Researcher: The target is the bacterial RNA-binding protein Hfq: MAKGQSLQDPFLNTLRKEHIPVAIYLVNGIKLQGQIESFDQFVILLKNTVSQMVYKHAISTVVPTRPFSILPPSE

The starting nanobody, numbered sequentially along its chain, is: QVQLQESGGGLVQPGGSLRLSCAASGFTSDYAILSWVRQAPGEGREWVSYIILAVGETYYADSVKGRFTIARDNVKNTLYLLMDSLKSDDTAVYYCARQLVYWTIRGGYVNEIVWGQGTQVTVSS

Co-folded model of the target and the binder:
Amino acid sequence: MAKGQSLQDPFLNTLRKEHIPVAIYLVNGIKLQGQIESFDQFVILLKNTVSQMVYKHAISTVVPTRPFSILPPSE
Amino acid sequence: QVQLQESGGGLVQPGGSLRLSCAASGFTSDYAILSWVRQAPGEGREWVSYIILAVGETYYADSVKGRFTIARDNVKNTLYLLMDSLKSDDTAVYYCARQLVYWTIRGGYVNEIVWGQGTQVTVSS
């Protein structure tokens, strides 16, 4: 069992790999939109017309803005 | 506990129109994506149209653009698909779906999708 492993990294990596657009809500109420270009322990690099560094501690919520099939199809 | 119920399907002639409805019970988060997805016999599921509540934007597949319109009545908690100029290729089971996927800095991760039972649309000459 992979106890204690964060779902954050697999979630963010899926969004990055599949080029799924996201809305990022900051704790101050600002909403950013773009695609995750890269990320590490402290930051997300968000790409739209420009690339911007978003510190994770400033983030309230990350929401995909395109449906994607994570669940397997029923037969 | 959200449940989805589609209605409004049926048999229609080419060029005809139908309005599909999807009644949702329970709470609908502002982070949800509300979708119409169709599946023809022997084919995979196709996202026909969806509303991205987080940003207030809509999407239409190229195959239905200009013919189908997605709409939401927030008061009735109902999602609609208005289908005009129907073609035989539109024959399929139509499902509504609510995807709720988000992550919060407080450590909350939500990854849920709810499907309706489907309503059959048959376009037959």

Modeller: Every structure and binding outcome here is computed, not measured.

Researcher: Does I52L make this nanobody a weaker binder of Hfq?

Modeller: Yes, it is predicted to be weaker. In CDR2, I52 rests against Hfq's loop residue T65, while the leucine variant cannot be placed reliably. The side chains are the same size, so shape may matter. The starting design remains the template for further mutations.

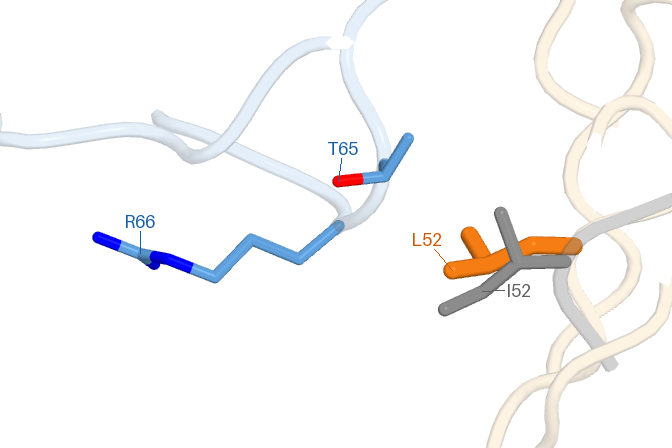
I52L is shown with the old side chain in gray, the new one in orange, and Hfq's T65 and R66 in blue. In every panel, a dashed line is a polar contact in that particular model; only those that persist from model to model count as bonds in the text.

Researcher: Does W103Y, in CDR3, weaken or strengthen the association?

Modeller: Neither, in the prediction. W103 meets Hfq's Q8, F11 and V62. Tyrosine keeps the backbone hydrogen bond to V62 and both helix contacts, trading the V62 packing for a hydrogen bond to Q8. Either ring seems adequate, and W103 stays.

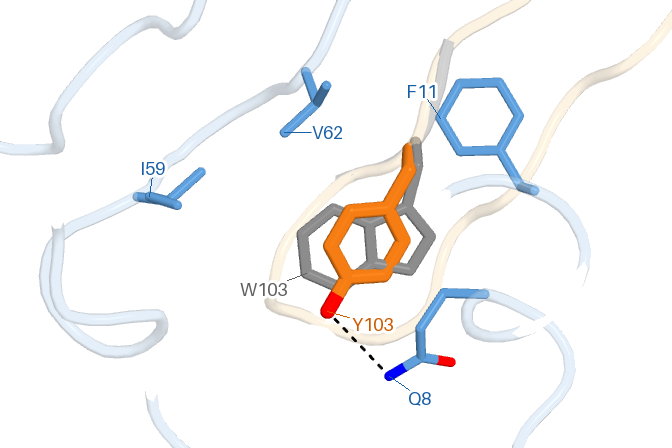
W103Y is shown with Hfq's Q8, F11, I59 and V62.

Researcher: How would you characterise the effect of Y109V?

Modeller: Neutral: predicted binding is unaltered. This CDR3 tyrosine lies against Hfq's L7 and F11, whereas valine reaches only F11, suggesting the L7 contact is dispensable. The template keeps Y109.

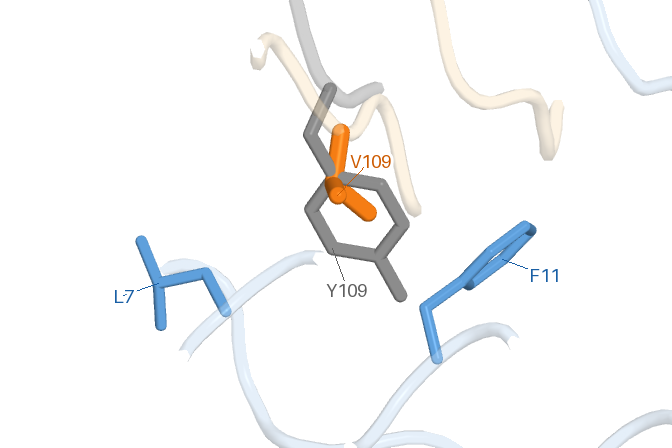
Y109V is shown beside Hfq's L7 and F11.

Researcher: Is Q99G expected to increase affinity?

Modeller: No, a decrease is expected. Q99 in CDR3 sits against Hfq's P67 and hydrogen-bonds to the backbone of its F68. The glycine variant has no dependable bound structure. Removing the side chain may both sacrifice those contacts and loosen CDR3, so Q99 stays.

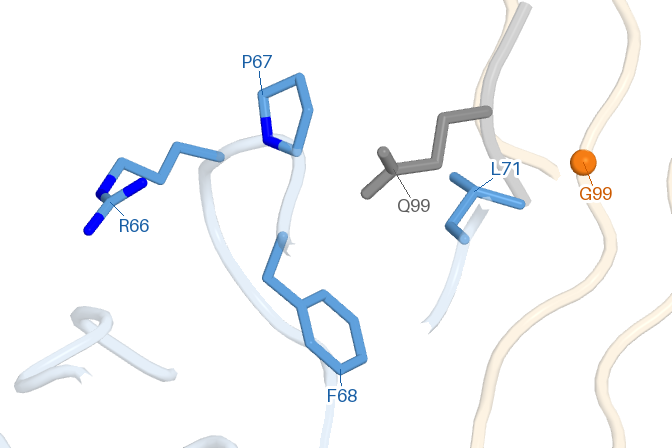
Q99G is shown with Hfq's R66, P67, F68 and L71.

Researcher: After Y102P, how well does the nanobody bind?

Modeller: Probably less well, by the prediction. Y102 in CDR3 covers Hfq's strand residues T61 and V63, and with proline the placement becomes uncertain. Proline may distort the backbone where the neighbouring W103 pairs with that strand. The mutation is dropped.

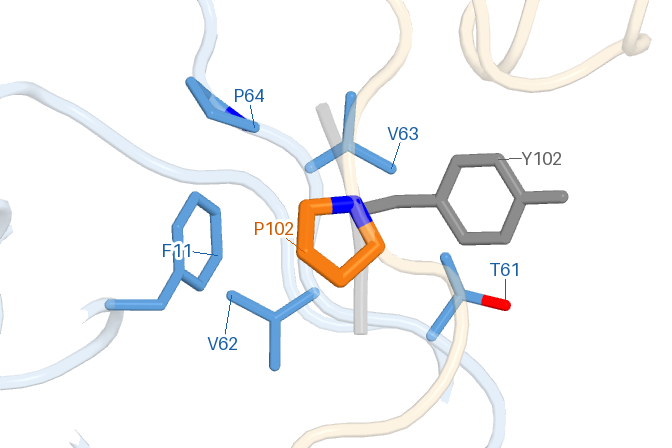
Y102P is shown with Hfq's F11 and T61 to P64.

Researcher: Does I113V make it a weaker binder?

Modeller: No, a stronger one is predicted. I113 in CDR3 has no lasting contact with Hfq, and the shorter valine only grazes the target's L71. So faint a contact hardly explains the gain. V113 joins the template.

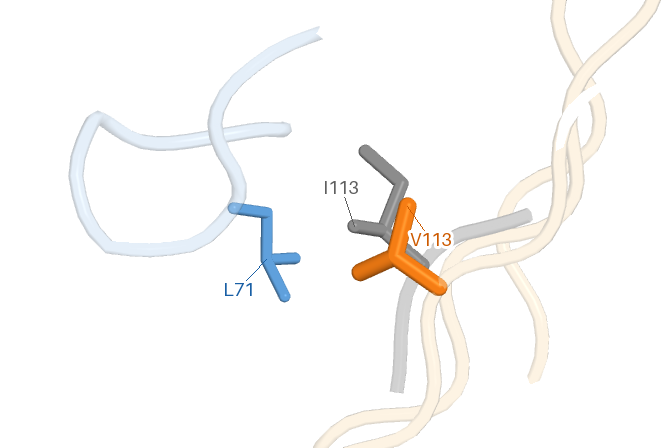
I113V is shown near Hfq's L71.

Researcher: Does I52S weaken or strengthen the association?

Modeller: It strengthens the modelled association. Serine touches Hfq's T65 just as isoleucine does. A small polar group may fit better beside that threonine, although no new hydrogen bond appears. The template now carries S52 and V113.

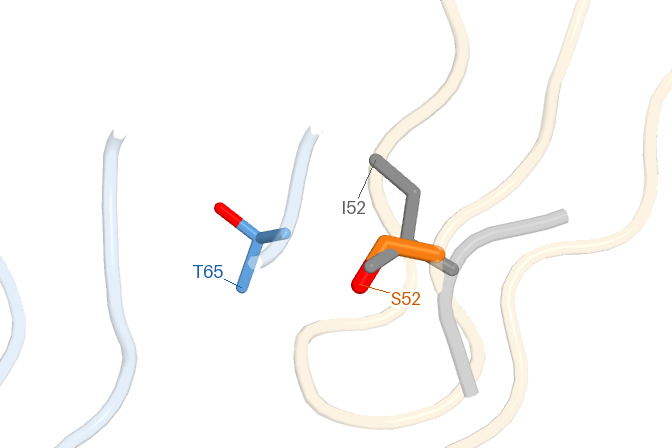
I52S is shown beside Hfq's T65.

Researcher: What is the effect of I33Y?

Modeller: Very unfavourable: predicted binding suffers greatly. I33 in CDR1 nestles against Hfq's T65, R66 and P67, while the tyrosine variant has no trustworthy placement. The large ring plausibly crowds this target loop. I33 stays.

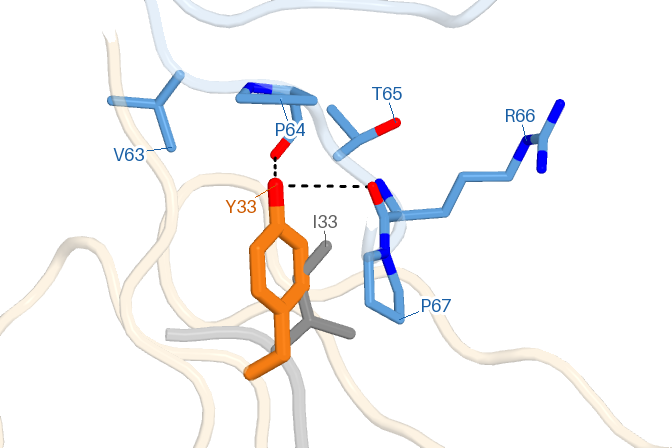
I33Y is shown with Hfq's V63 to P67.

Researcher: On the current template, is W103Y expected to increase affinity?

Modeller: No, little change is expected, as in the earlier round. Both rings contact Hfq's Q8 and F11, and both residues pair with the backbone of its V62. Tyrosine again adds a hydrogen bond to Q8 without evident benefit, so W103 remains.

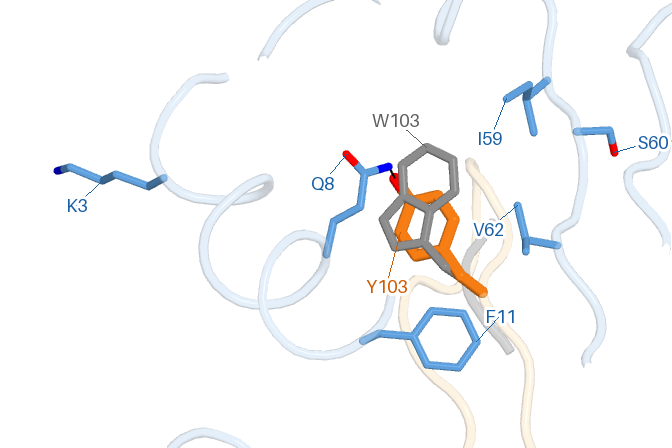
W103Y is shown among Hfq's K3, Q8, F11, I59, S60 and V62.

Researcher: How well does the nanobody bind after Y102K?

Modeller: Probably less well than the template, as modelled. Lysine still reaches Hfq's T61 and V63, but the binder's V101 loses the target's F68, and its T104 loses a hydrogen bond to the target's S60 backbone. A flexible, charged chain may support CDR3 less well than a ring. The template is unchanged.

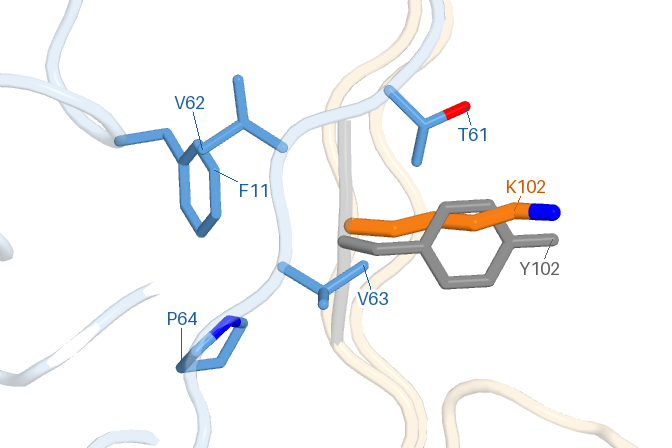
Y102K is shown with Hfq's F11 and T61 to P64.

Researcher: Does Y102R make it a weaker binder?

Modeller: Yes, weaker in the prediction. Arginine keeps Hfq's T61 but gives up V63. The T104 bond to the target's S60 disappears, the binder's I105 shifts its packing from Hfq's S60 to K56, and framework W115 leaves Hfq's P72. A charged group is probably a poor partner for the nonpolar V63, and Y102 stays.

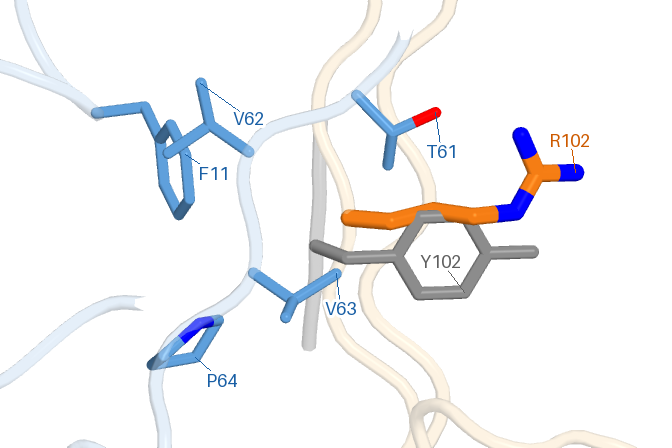
Y102R is shown with Hfq's F11 and T61 to P64.

Researcher: Does Y102Q weaken or strengthen the association?

Modeller: It weakens the computed association. Glutamine also holds Hfq's T61 but not V63, and the binder's T104 again loses its backbone partner. Since glutamine is neutral, charge alone cannot explain this position. The missing aromatic ring is the likelier common cause, and tyrosine is retained.

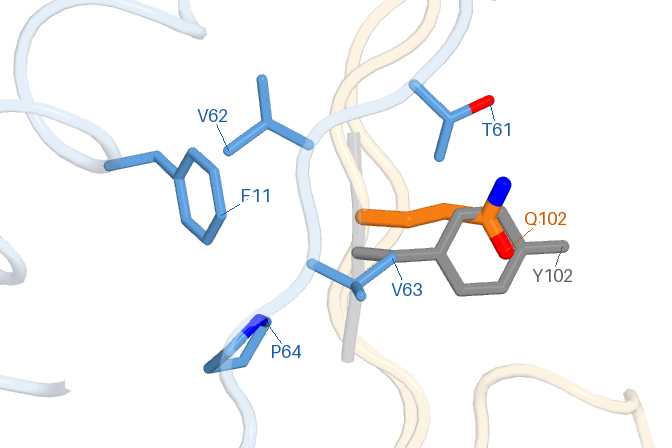
Y102Q is shown with Hfq's F11 and T61 to P64.

Researcher: How would you characterise Y31Q?

Modeller: Unfavourable: modelled binding suffers. Y31 in CDR1 spans Hfq's Y25, T61 and V63, while glutamine reaches only V63. The binder's T104 loses its bond to Hfq's S60, and I105 trades packing against S60 for the target's K56 and I59. A broad ring seems better suited to covering these strands, so Y31 stays.

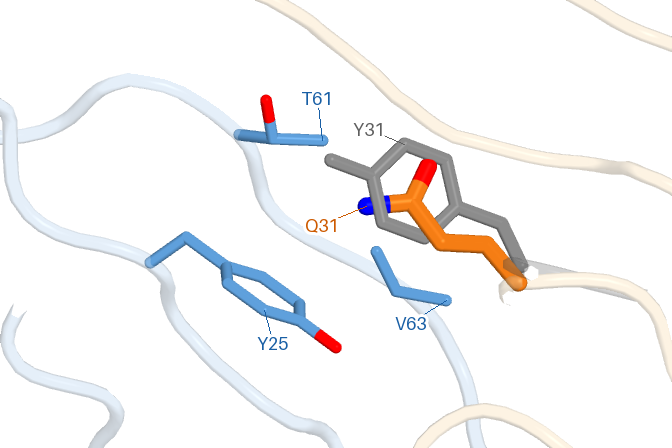
Y31Q is shown with Hfq's Y25, T61 and V63.

Researcher: Is S52G expected to increase affinity?

Modeller: No, it is expected to lower it. Serine sits against Hfq's T65, which glycine only brushes, and the binder's W115 loses the target's P72 and P73. Some side chain seems useful here, perhaps to fill space or steady CDR2. The template keeps serine.

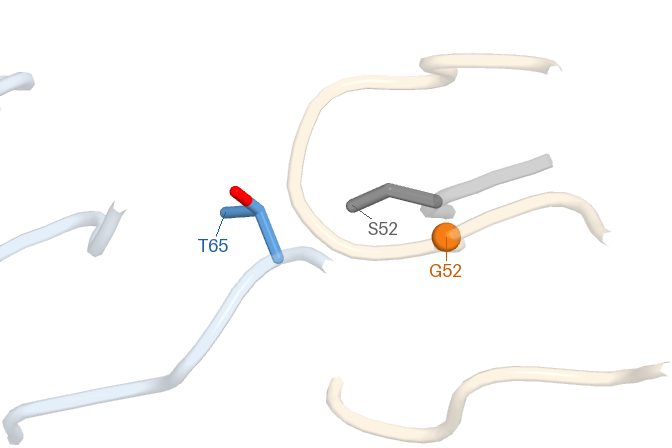
S52G is shown beside Hfq's T65.

Researcher: After S52M, how well does it bind?

Modeller: Probably far less well, the prediction says. Methionine still contacts Hfq's T65, while the binder's T104 loses its bond to the target's S60. The contacts do not explain so large a drop, but excess bulk would fit with serine outperforming isoleucine. S52 stays.

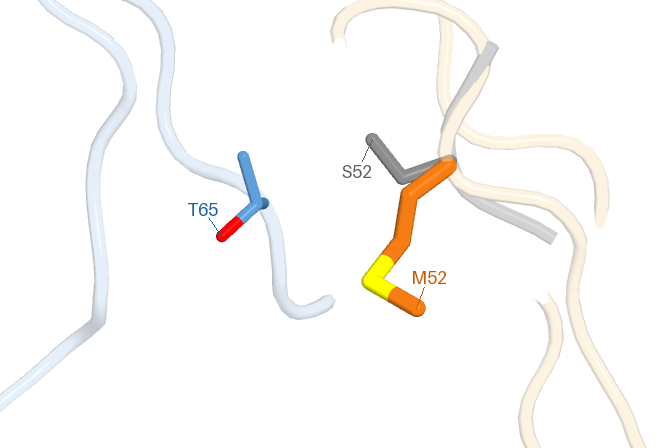
S52M is shown beside Hfq's T65.

Researcher: Does T104S make the nanobody a weaker binder?

Modeller: No, it is predicted to be a far stronger one. T104 in CDR3 lies against Hfq's T61 and hydrogen-bonds to both T61 and the S60 backbone. Serine keeps only the packing, and the binder's Y102 also loses T61. These losses do not explain the gain, though removing a methyl group might let CDR3 settle more comfortably. The result also cautions against blaming earlier declines on the lost S60 bond. S104 enters the template.

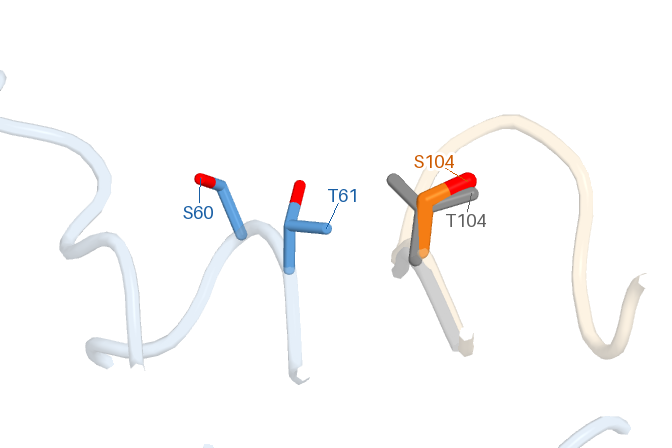
T104S is shown with Hfq's S60 and T61.

Researcher: Which design ranks best overall?

Modeller: The one carrying I52S, T104S and I113V, predicted to bind far better than the start: QVQLQESGGGLVQPGGSLRLSCAASGFTSDYAILSWVRQAPGEGREWVSYISLAVGETYYADSVKGRFTIARDNVKNTLYLLMDSLKSDDTAVYYCARQLVYWSIRGGYVNEVVWGQGTQVTVSS

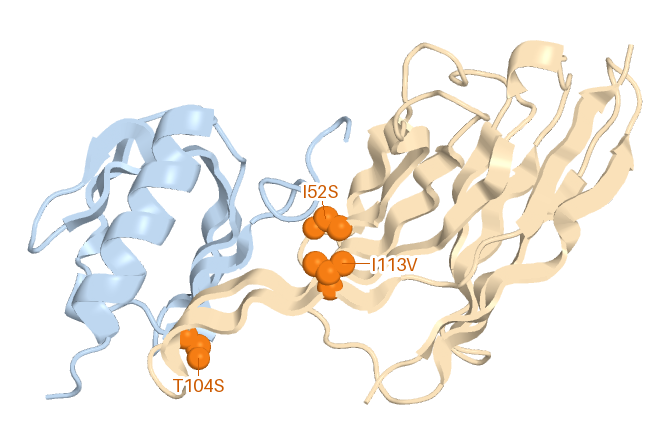
The whole complex shows Hfq in pale blue and the nanobody in pale orange, with the I52S, T104S and I113V side chains as orange spheres.

Researcher: What does Hfq want from a binder?

Modeller: The predictions favour a CDR3 that pairs with Hfq's strand, through backbone bonds from the binder's W103 and I105 to the target's V62 and S60. They favour tyrosines at binder positions 31 and 102, both covering Hfq's V63. The binder's V101, W103 and Y109 gather around the target's F11, with tyrosine tolerated at 103 and valine at 109.

Along Hfq's loop from T65 to L71, they favour a binder with isoleucine at 33, a small serine at 52, glutamine at 99 and valine at 113. Serine is strongly preferred to threonine at 104, despite giving up hydrogen bonds.

They argue against bulky replacements at binder positions 33 and 52, glycine at 52 or 99, glutamine at 31, and proline or a flexible polar chain at 102.